Scientist: The target is HslV, the protease subunit that works with the ATPase HslU in bacteria to break down proteins. The binder is an antibody Fv, one heavy-chain and one light-chain variable domain, each numbered sequentially from its first residue.

Target sequence: MTTIVSVRRDGHVVIGGDGQVTLGNTVMKGNAKKVRRLYNNKVIAGFAGGTADAFTLFELFERKLEMHQGHLTKAAVELAKDWRTDRMLRKLEALLAVADETASLIITGNGDVVQPEDDLIAIGSGGPYAQSAARALLENTELGARDIVEKSLSIAGDICIYTNRFQTIEELTY

Starting design: VH: QVQLVQSGAELKKPGASVKLSCKASGYYFTINRISWVKQATGQGLEWIGEISPFYGKAYYNEKFKGRATLTADKSTSTAYMELRSLRSEDSAVYFCARQLTTRYLAIWGTGTTVTVSS VL: DIQMTQSPSSLSASVGDRVTITCKASDHIFRRLAWYQQKPGQAPRLLISGASVLATGVPSRFSGSGTGKDYTLTISSLQPEDFATYYCQQKLKRIVTFGGGTKVEIK

The predicted pose of the binder on its target:
């Protein structure tokens, strides 16, 4: 169970995630790092799903970035194609959030790549709470993208029983 | 290269309908929303609405709600705008445009001229 | 809906002049503003996104500024190819609105 949120504002793009890993009704880990930097720190990514699946998908995506000279959208589409057609990967109930200075994308195991409305990504069990908070802050404040992500994760942690207070946050400035 | 190629000019009588097309190439069609913008001769820009090809959901300017219908066909990478019950004030150039991550219309189609006259 | 009031509606200026065009939103739009250039017979071209970020290939004589409700497009040294109509555009939420346009005539 996971909360991942990403905000883009004023030359900053930020992805943040909580640290909670849950098996059934039991918290198994409180400090999981669900957000990473990829491709020589030019790409940031977050994962909602099982932790073993995260490692595999991050590694595959980084290879796609390398193959496509860091072209985010091309790499994302190629990963989505492999994800859809590979019998082992198709079983994954996961979403991948990725961003660089040009785009913010959600990659699905159904072969689709989506640019979310408002440059706002919110995925995982606590996603709706983080999305609501981030949307309100974007529309009503001058806060920077990092502050919005931090506050949105904090609010999601207060509401969602599957979201804790540990935060991993990565940011690109462009 | 990213392109939005629009259908050719239309001459219509009042009361008729028109369906304009906007064919996308050079990018993955479902990734971005498509907006439609009206510009009557000598006038400014007026947003008609937008559609997400991925979700198939459209949102409209209230002025056009009920008369305009936006659709998208993933298999042909084509967005459509239908405008019903045409009037002379519907005579305009109609643009489609690709909305990017910054909520801005970075790639515009060539425009389709619609002329409504008796 | 958020209305965009653009001024002036037209202006005449000489090559080399500094030109300033303003846009006022009826409510705060938190820098969710773009500027477009449109030459006769052409589709609009994106100049500035996010109130101040130049689009690819746009000359550096164009700049944008502003926050809250008040936004400005500046052309620091007007060139002959800058004869055009300029539009601001907001998209804070789902509904898009444009300013009325500013026609820049070169004398």
């Amino acid at each position: 169970m996971t909360t991942i949120v990403s905000v883009r504002r004023d030359g900053h793009v930020v992805i943040g995630g909580d640290g909670q890993v849950t098996l059934g009704n039991t918290v198994m880990k409180g400090n999981a790092k669900k957000v990473r930097r990829l491709y020589n720190n030019k790409v940031i990514a977050g994962f909602a799903g099982g932790t073993a699946d995260a490692f595999t998908l991050f590694e595959l995506f980084e290879r796609k970035l390398e193959m496509h000279q860091g072209h985010l959208t091309k790499a994302a589409v190629e990963l989505a194609k492999d994800w859809r057609t590979d019998r082992m990967l198709r079983k994954l109930e996961a979403l991948l959030a990725v961003a660089d200075e040009t785009a913010s994308l959600i990659i699905t195991g159904n072969g689709d790549v989506v640019q979310p409305e408002d440059d706002l990504i919110a995925i995982g069990s606590g996603g709706p709470y983080a999305q609501s908070a981030a949307r309100a802050l974007l529309e009503n404040t001058e806060l920077g993208a990092r502050d919005i992500v931090e506050k949105s994760l904090s609010i999601a942690g207060d509401i969602c029983i599957y979201t804790n207070r540990f935060q991993t946050i990565e940011e690109l400035t462009y | 290269q990213v392109q939005l190629v629009q259908s050719g000019a239309e001459l219509k009588k009042p009361g008729a309908s028109v369906k304009l097309s906007c064919k996308a190439s050079g990018y993955y069609f479902t990734i971005n929303r498509i907006s439609w913008v009206k510009q009557a001769t000598g006038q400014g820009l007026e947003w008609i609405g937008e559609i997400s090809p991925f979700y198939g959901k459209a949102y409209y300017n209230e002025k056009f709600k009920g008369r305009a219908t936006l659709t998208a066909d993933k298999s042909t990478s084509t967005a459509y705008m239908e405008l019903r019950s045409l009037r002379s004030e519907d005579s305009a150039v109609y643009f489609c445009a690709r909305q990017l991550t910054t909520r801005y219309l970075a790639i515009w189609g060539t425009g389709t001229t619609v002329t409504v006259s008796s | 809906d958020i209305q965009m009031t653009q001024s002036p509606s037209s202006l005449s200026a000489s090559v080399g002049d500094r030109v300033t065009i303003t846009c006022k939103a009826s409510d705060h739009i938190f820098r969710r503003l773009a500027w477009y250039q449109q030459k006769p017979g052409q589709a609009p071209r994106l100049l500035i996104s996010g109130a101040s970020v130049l689009a690819t290939g746009v000359p550096s004589r164009f700049s944008g500024s502003g926050t809250g409700k008040d936004y400005t497009l500046t052309i620091s040294s007007l060139q002959p190819e800058d004869f055009a109509t300029y539009y601001c555009q907001q998209k804070l939420k789902r509904i898009v609105t444009f300013g009325g346009g500013t026609k820049v005539e070169i004398k």

What does the site look like?

Colleague: It is a mixed surface. The target's V113 and V114 form a greasy strand patch, with T73, K74 and V77 on a nearby helix. Beside them runs a polar, acidic loop: Q115, E117, D118 and D119. Further acids, D10, E139 and E142, lie among the positive R8, R9 and R135. In the starting design, the heavy chain covers the strand patch and the loop, while the light chain covers D10 and the E139–E142 stretch. The structures are modelled, and every verdict on binding is also computed, from how well a predicted interface scores; nothing here is measured.

Scientist: Take the starting design as the reference. What about light-chain substitutions G50F and R94L together?

Colleague: G50 only grazes the target's D10, and R94 sits near R135, a like charge. The design underperforms the reference in silico, so the reference stays. The model finds no dependable placement for the variant, so new contacts can't be read. Removing the like charge at 94 evidently isn't enough to help in this pairing.

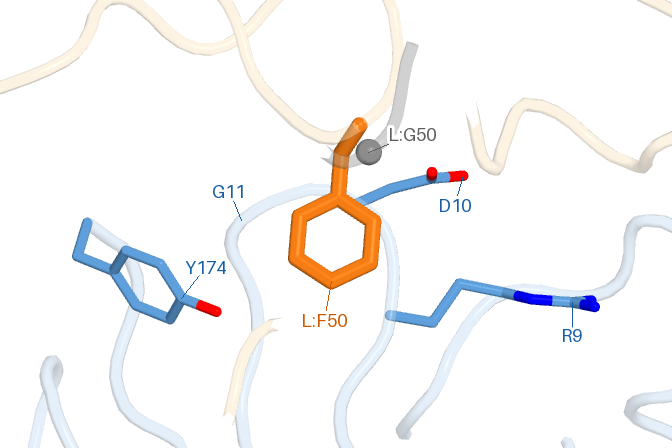
Light-chain G50F near the target's R9, D10, G11 and Y174, with the old side chain in gray, the new one in orange and target residues in blue. Throughout, dashed lines are the polar contacts of just the one model drawn; only those that persist from model to model count as bonds in the text.

Scientist: Next, heavy-chain R103T with light-chain G50I and R94K. R103 makes a salt bridge with the target's D118; the light-chain pair starts from the contacts you just described.

Colleague: This design is predicted to destabilize the complex, and the reference is unchanged. Again the pose is too uncertain to interpret. R94K keeps a positive charge near R135, but three substitutions arrive together and none can be singled out.

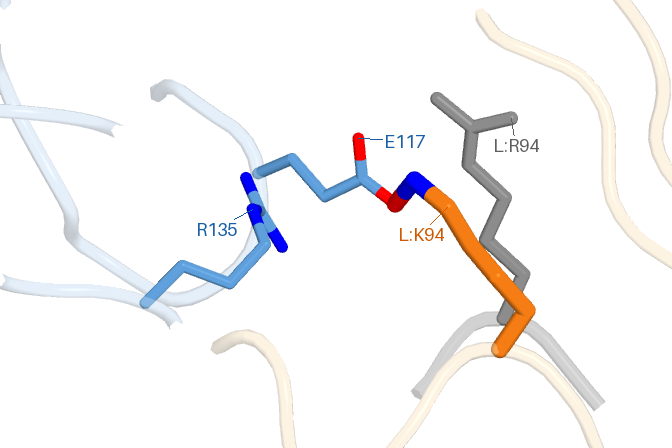
Light-chain R94K beside the target's E117 and R135.

Scientist: Then heavy-chain F54W and light-chain F30L. What do the two phenylalanines do?

Colleague: Heavy-chain F54 packs against the target's D112 and V114. Light-chain F30 lies across E139, N140, T141 and E142. In silico, the double substitution underperforms, and we keep the reference. With no reliable pose, I can only infer: leucine lacks the aromatic ring that F30 spreads over four residues, though F54W may be equally to blame.

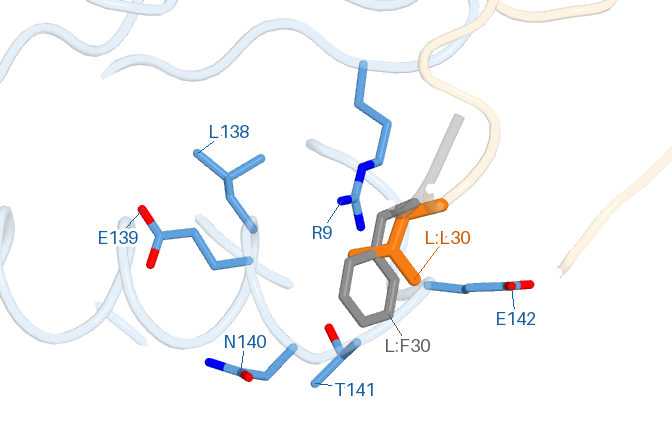
Light-chain F30L near the target's R9, L138, E139, N140, T141 and E142.

Scientist: What if heavy-chain F54Y and T102K are combined with light-chain L92Y?

Colleague: F54 has the packing just described, T102 brushes the target's D119, and L92 packs on E139. The design is predicted to destabilize the complex, so it isn't carried forward. No trustworthy contacts emerge. A lysine near acidic D119 looks attractive on charge alone, yet it doesn't rescue this combination.

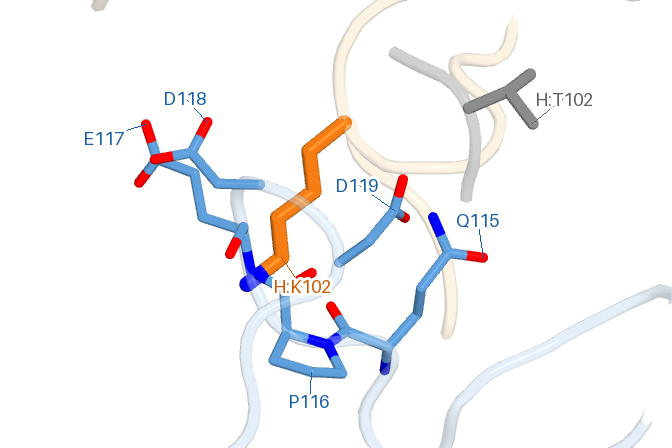
Heavy-chain T102K, laid onto the earlier design's pose, near the target's Q115, P116, E117, D118 and D119.

Scientist: Now three light-chain substitutions: F30L, R31K and L92Q. R31 makes a salt bridge with the target's D10, while F30 and L92 pack as before.

Colleague: It falls short of the reference in silico, and the reference holds. The interface isn't resolved well enough to list replacements. Glutamine at 92 is more polar than leucine, which may weaken packing, but the three effects can't be separated.

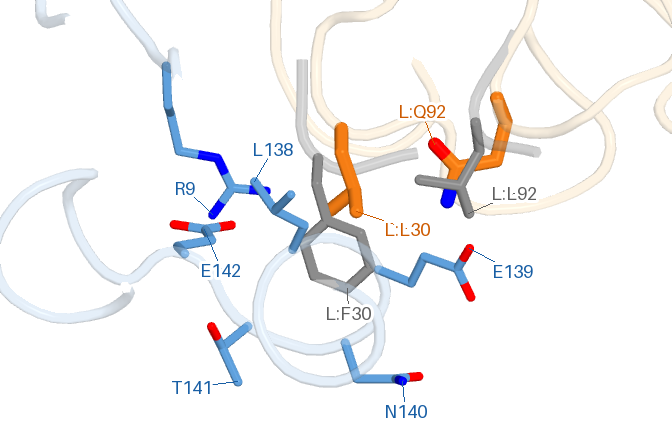
Light-chain F30L and L92Q near the target's R9, L138, E139, N140, T141 and E142.

Scientist: And light-chain F30E with R31K, which changes the same aromatic contact and the same D10 salt bridge?

Colleague: That design also underperforms in silico, leaving the reference in place. Its pose is unreliable too. A likely factor is that glutamate brings a negative charge towards the target's E139 and E142, although R31K could contribute.

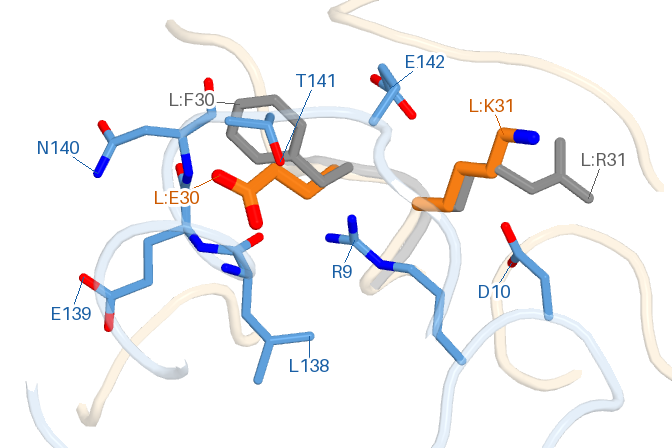
Light-chain F30E and R31K, laid onto the earlier design's pose, near the target's R9, D10, L138, E139, N140, T141 and E142.

Scientist: Consider heavy-chain I34M and R103T. I34 has no steady contact with the target, and R103 holds the D118 salt bridge.

Colleague: This one outperforms the reference in silico by a wide margin and becomes the new reference. Neither M34 nor T103 settles into a steady target contact. Elsewhere, light-chain R32 gains a salt bridge with D118 and light-chain V53 packs on Y174. Perhaps R32 takes over the charge pairing R103 gave up, but the contacts don't show how much each substitution matters.

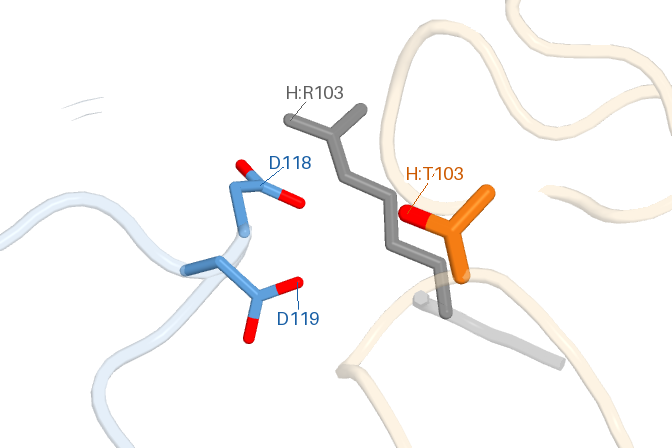
Heavy-chain R103T near the target's D118 and D119.

Scientist: On that reference, what does light-chain V53I do to the packing on Y174?

Colleague: The single substitution is predicted to stabilize the complex further, so it is carried forward. Oddly, I53 itself only skims the target's G11 and Y174. Light-chain K91 gains a salt bridge with D118, which may help; the direct contacts at 53 don't explain the improvement.

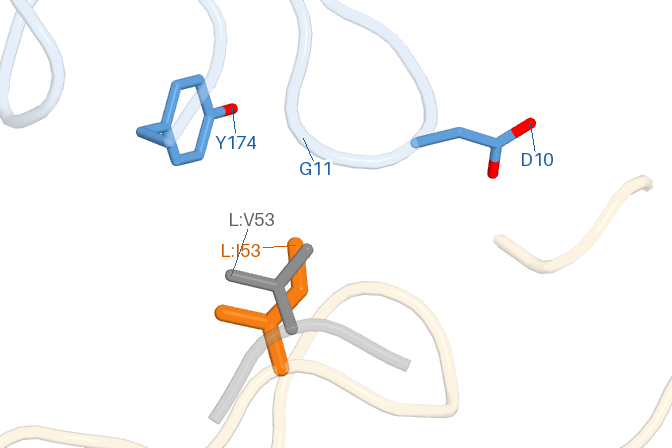
Light-chain V53I near the target's D10, G11 and Y174.

Scientist: Next come heavy-chain I31T and light-chain R31V and R32N.

Colleague: Heavy-chain I31 packs on V113 and V114, and its backbone bonds to that of Q115. Light-chain R31 pairs with D10 and E142, while R32 now just touches R8 and D118. The triple substitution underperforms the reference by a large margin in silico, and the reference stays. No dependable pose remains. Threonine is smaller and more polar than isoleucine, and valine can't form R31's salt bridges, so losses on either chain could be responsible.

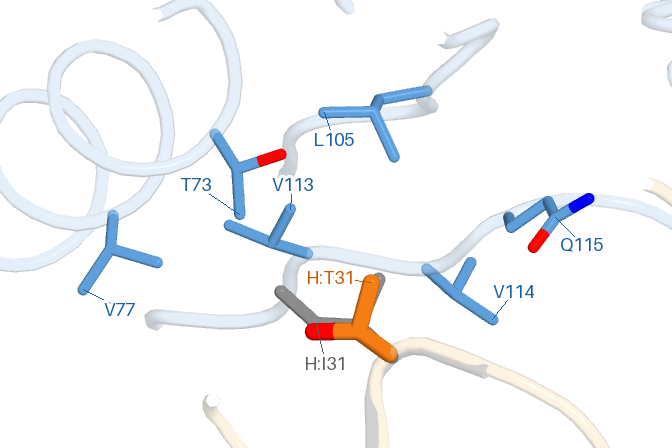
Heavy-chain I31T, laid onto the earlier design's pose, near the target's T73, V77, L105, V113, V114 and Q115.

Scientist: How about heavy-chain N32Y and Q99F with light-chain V96I? N32 hydrogen-bonds to Q115, Q99 lightly touches it, and V96 has no steady target contact.

Colleague: The combination outperforms the reference in silico and replaces it. Y32 hydrogen-bonds to the target's T73 and packs on T73 and Q115. F99 still touches Q115 only lightly, and I96 stays out of steady contact. Nearby, heavy-chain Y28 packs on K74, T102 packs on Q115, and the backbone of R33 hydrogen-bonds to Q115. Tyrosine's larger, aromatic side chain plausibly accounts for the added contacts at 32, but the gain belongs to the set.

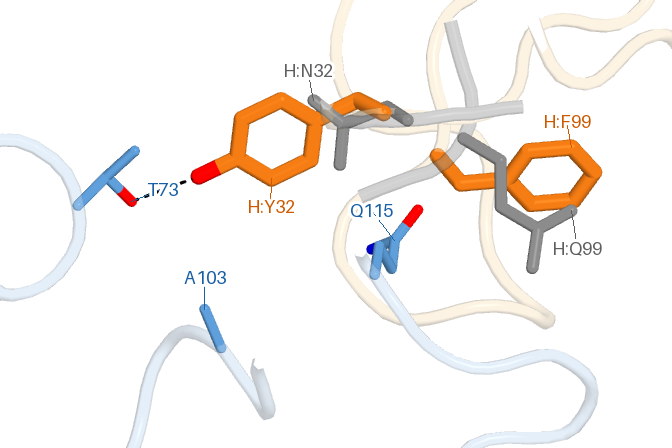
Heavy-chain N32Y and Q99F near the target's T73, A103 and Q115.

Scientist: Does light-chain R31Y keep what R31 has, namely packing on D10 and salt bridges with D10 and E142, close to the like-charged R9?

Colleague: Not all of it: the design underperforms in silico and is set aside. Y31 still packs on E142, and light-chain T67 gains a hydrogen bond there, but both salt bridges are gone. Since this is a lone substitution, losing the positive charge between two acids is the likeliest cause.

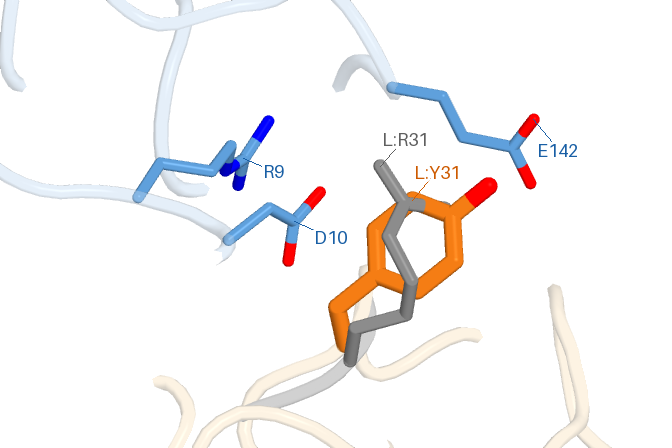
Light-chain R31Y near the target's R9, D10 and E142.

Scientist: And heavy-chain Y32R, which replaces the tyrosine on T73 and Q115?

Colleague: It is predicted to destabilize the complex strongly, so the reference keeps Y32. R32 only grazes the target's T102, A103 and Q115. Heavy-chain I31 also loses its packing on V114 and its backbone bond to Q115. The likely problem is a bulky charged side chain with no acidic partner among its contacts.

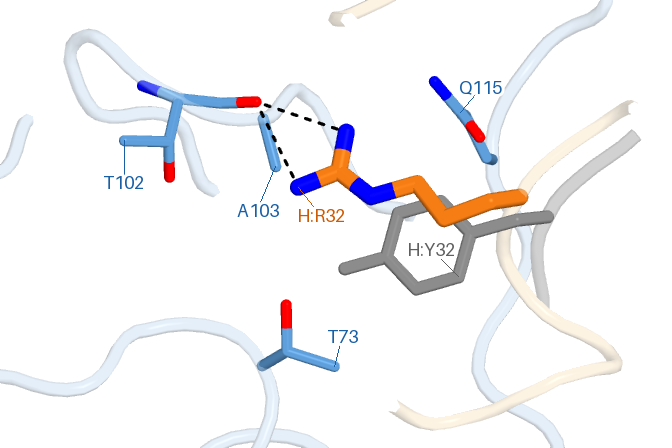
Heavy-chain Y32R near the target's T73, T102, A103 and Q115.

Scientist: Suppose heavy-chain Y32N, F99Q and T103R go in together. Y32 has its T73 and Q115 contacts, F99 touches Q115 lightly, and T103 barely reaches D119.

Colleague: In silico the design falls far below the reference, which is retained. N32 hydrogen-bonds to Q115, Q99 keeps a light touch, and R103 packs on D118 with a salt bridge and a hydrogen bond to its backbone. Meanwhile, I31 loses V114 and the backbone of T102 loses its hydrogen bond to D119. The restored charge pair evidently doesn't make up for the rest, though no single substitution can be blamed.

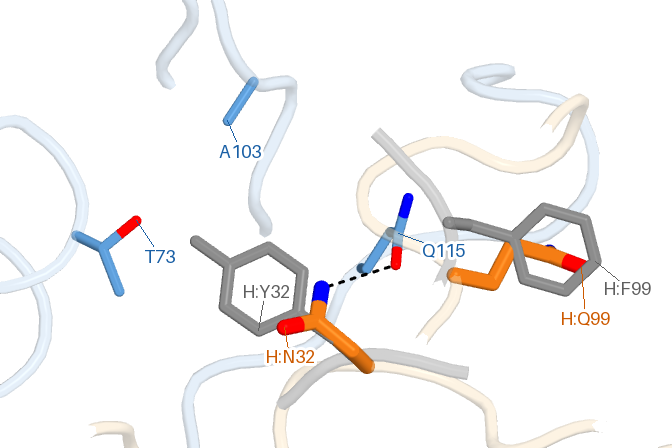
Heavy-chain Y32N and F99Q near the target's T73, A103 and Q115.

Scientist: What happens with light-chain K93L alone, given that K93 packs on E139?

Colleague: A large predicted destabilization, so K93 stays in the reference. L93 still packs on E139, while heavy-chain I31 loses its packing on V114. Contact at 93 survives, so the missing positive charge beside an acid is the probable reason.

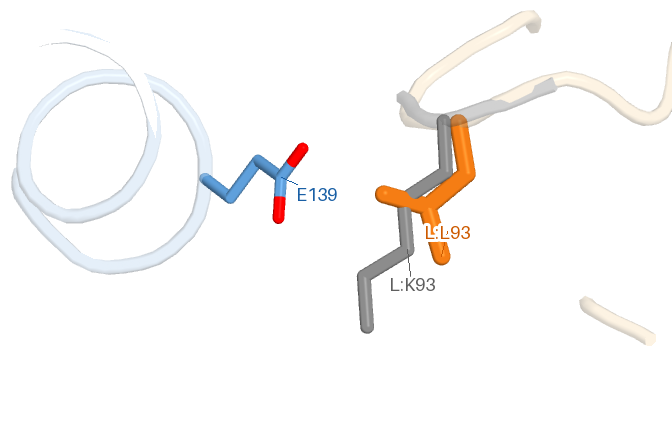
Light-chain K93L beside the target's E139.

Scientist: Try heavy-chain Y32N, R33H and Y59K. The Y32 contacts are familiar by now, the backbone of R33 hydrogen-bonds to Q115, and Y59 just touches E117.

Colleague: This design performs about as well as the reference in silico, so the reference isn't replaced. N32 merely touches Q115. H33 keeps the backbone bond and packs on E117, while K59 still only brushes that residue. Light-chain R94 gains packing on E117 and D118, but heavy-chain I31 loses V114 and its backbone bond to Q115. Gains and losses may roughly cancel.

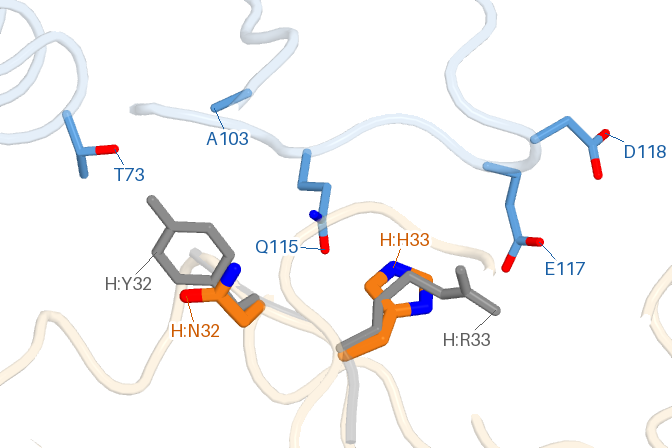
Heavy-chain Y32N and R33H near the target's T73, A103, Q115, E117 and D118.

Scientist: Finally for the light chain, F30Y, L92G and K93E together. F30 covers E139 to E142, and L92 and K93 pack on E139.

Colleague: The design underperforms the reference by a wide margin in silico and is not kept. Y30 retains F30's packing and adds a hydrogen bond to the backbone of N140. G92, however, has no steady contact, and E93 puts a like charge near E139. Light-chain K91 also loses its salt bridge with D118. Lost packing and charge repulsion near E139 probably outweigh what Y30 adds.

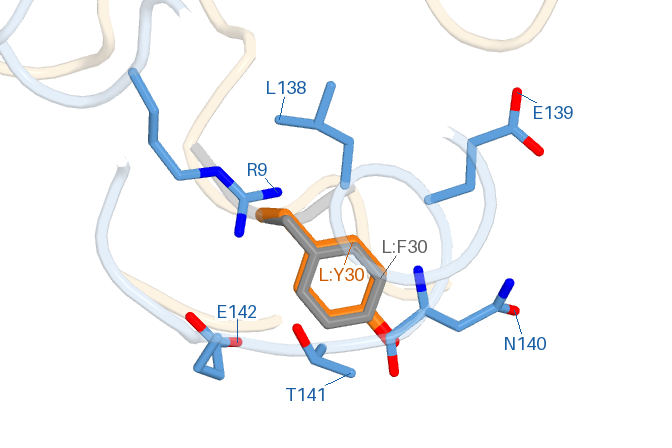
Light-chain F30Y near the target's R9, L138, E139, N140, T141 and E142.

Scientist: So which design is best overall?

Colleague: The reference carrying heavy-chain I34M, R103T, N32Y and Q99F with light-chain V53I and V96I. It outperforms the starting design by a wide margin in silico, with a confidently predicted interface.

Best design: VH: QVQLVQSGAELKKPGASVKLSCKASGYYFTIYRMSWVKQATGQGLEWIGEISPFYGKAYYNEKFKGRATLTADKSTSTAYMELRSLRSEDSAVYFCARFLTTTYLAIWGTGTTVTVSS VL: DIQMTQSPSSLSASVGDRVTITCKASDHIFRRLAWYQQKPGQAPRLLISGASILATGVPSRFSGSGTGKDYTLTISSLQPEDFATYYCQQKLKRIITFGGGTKVEIK

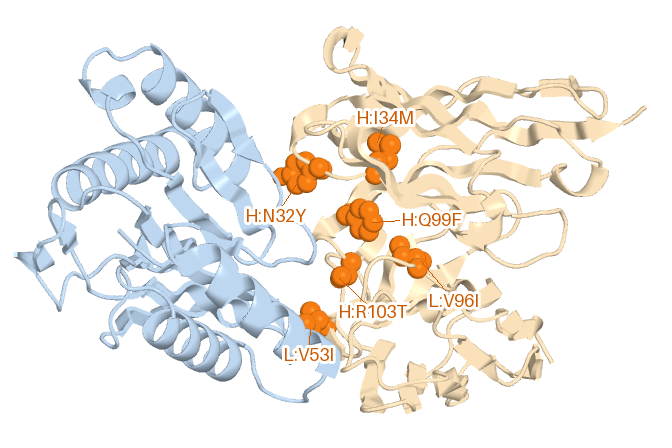
The whole final complex, with the target in pale blue, the binder in pale orange and the side chains that differ from the start as orange spheres.

Scientist: What does this target want from a binder?

Colleague: On the heavy chain, the predictions favor greasy or aromatic side chains over the strand patch: I31 on V113 and V114, and F54 on D112 and V114. Replacements at both were tried only in losing combinations, so their individual costs are unknown. At 32, tyrosine adds contacts with T73 and Q115; asparagine appears tolerable in one combination, but arginine is strongly disfavored. T102 suits the acidic loop, bonding to D118 and D119. At 103, threonine appears in the large gain and arginine in a large loss, always with other changes, so that preference is tentative.

On the light chain, positive charge matters most clearly at R31, between D10 and E142, and at K93, beside E139: single substitutions there are predicted to hurt. K91 adds a salt bridge with D118. Keep F30 and L92 packed near E139, and isoleucine at 53, which improves on valine. Every change tried at F30, L92, G50 or R94 sits in a losing combination, so leaving them alone is the cautious choice.

Avoid negative charge facing E139 and E142, and don't assume that one more salt bridge wins: R103 regains its pairing with D118 in a design that fares far worse.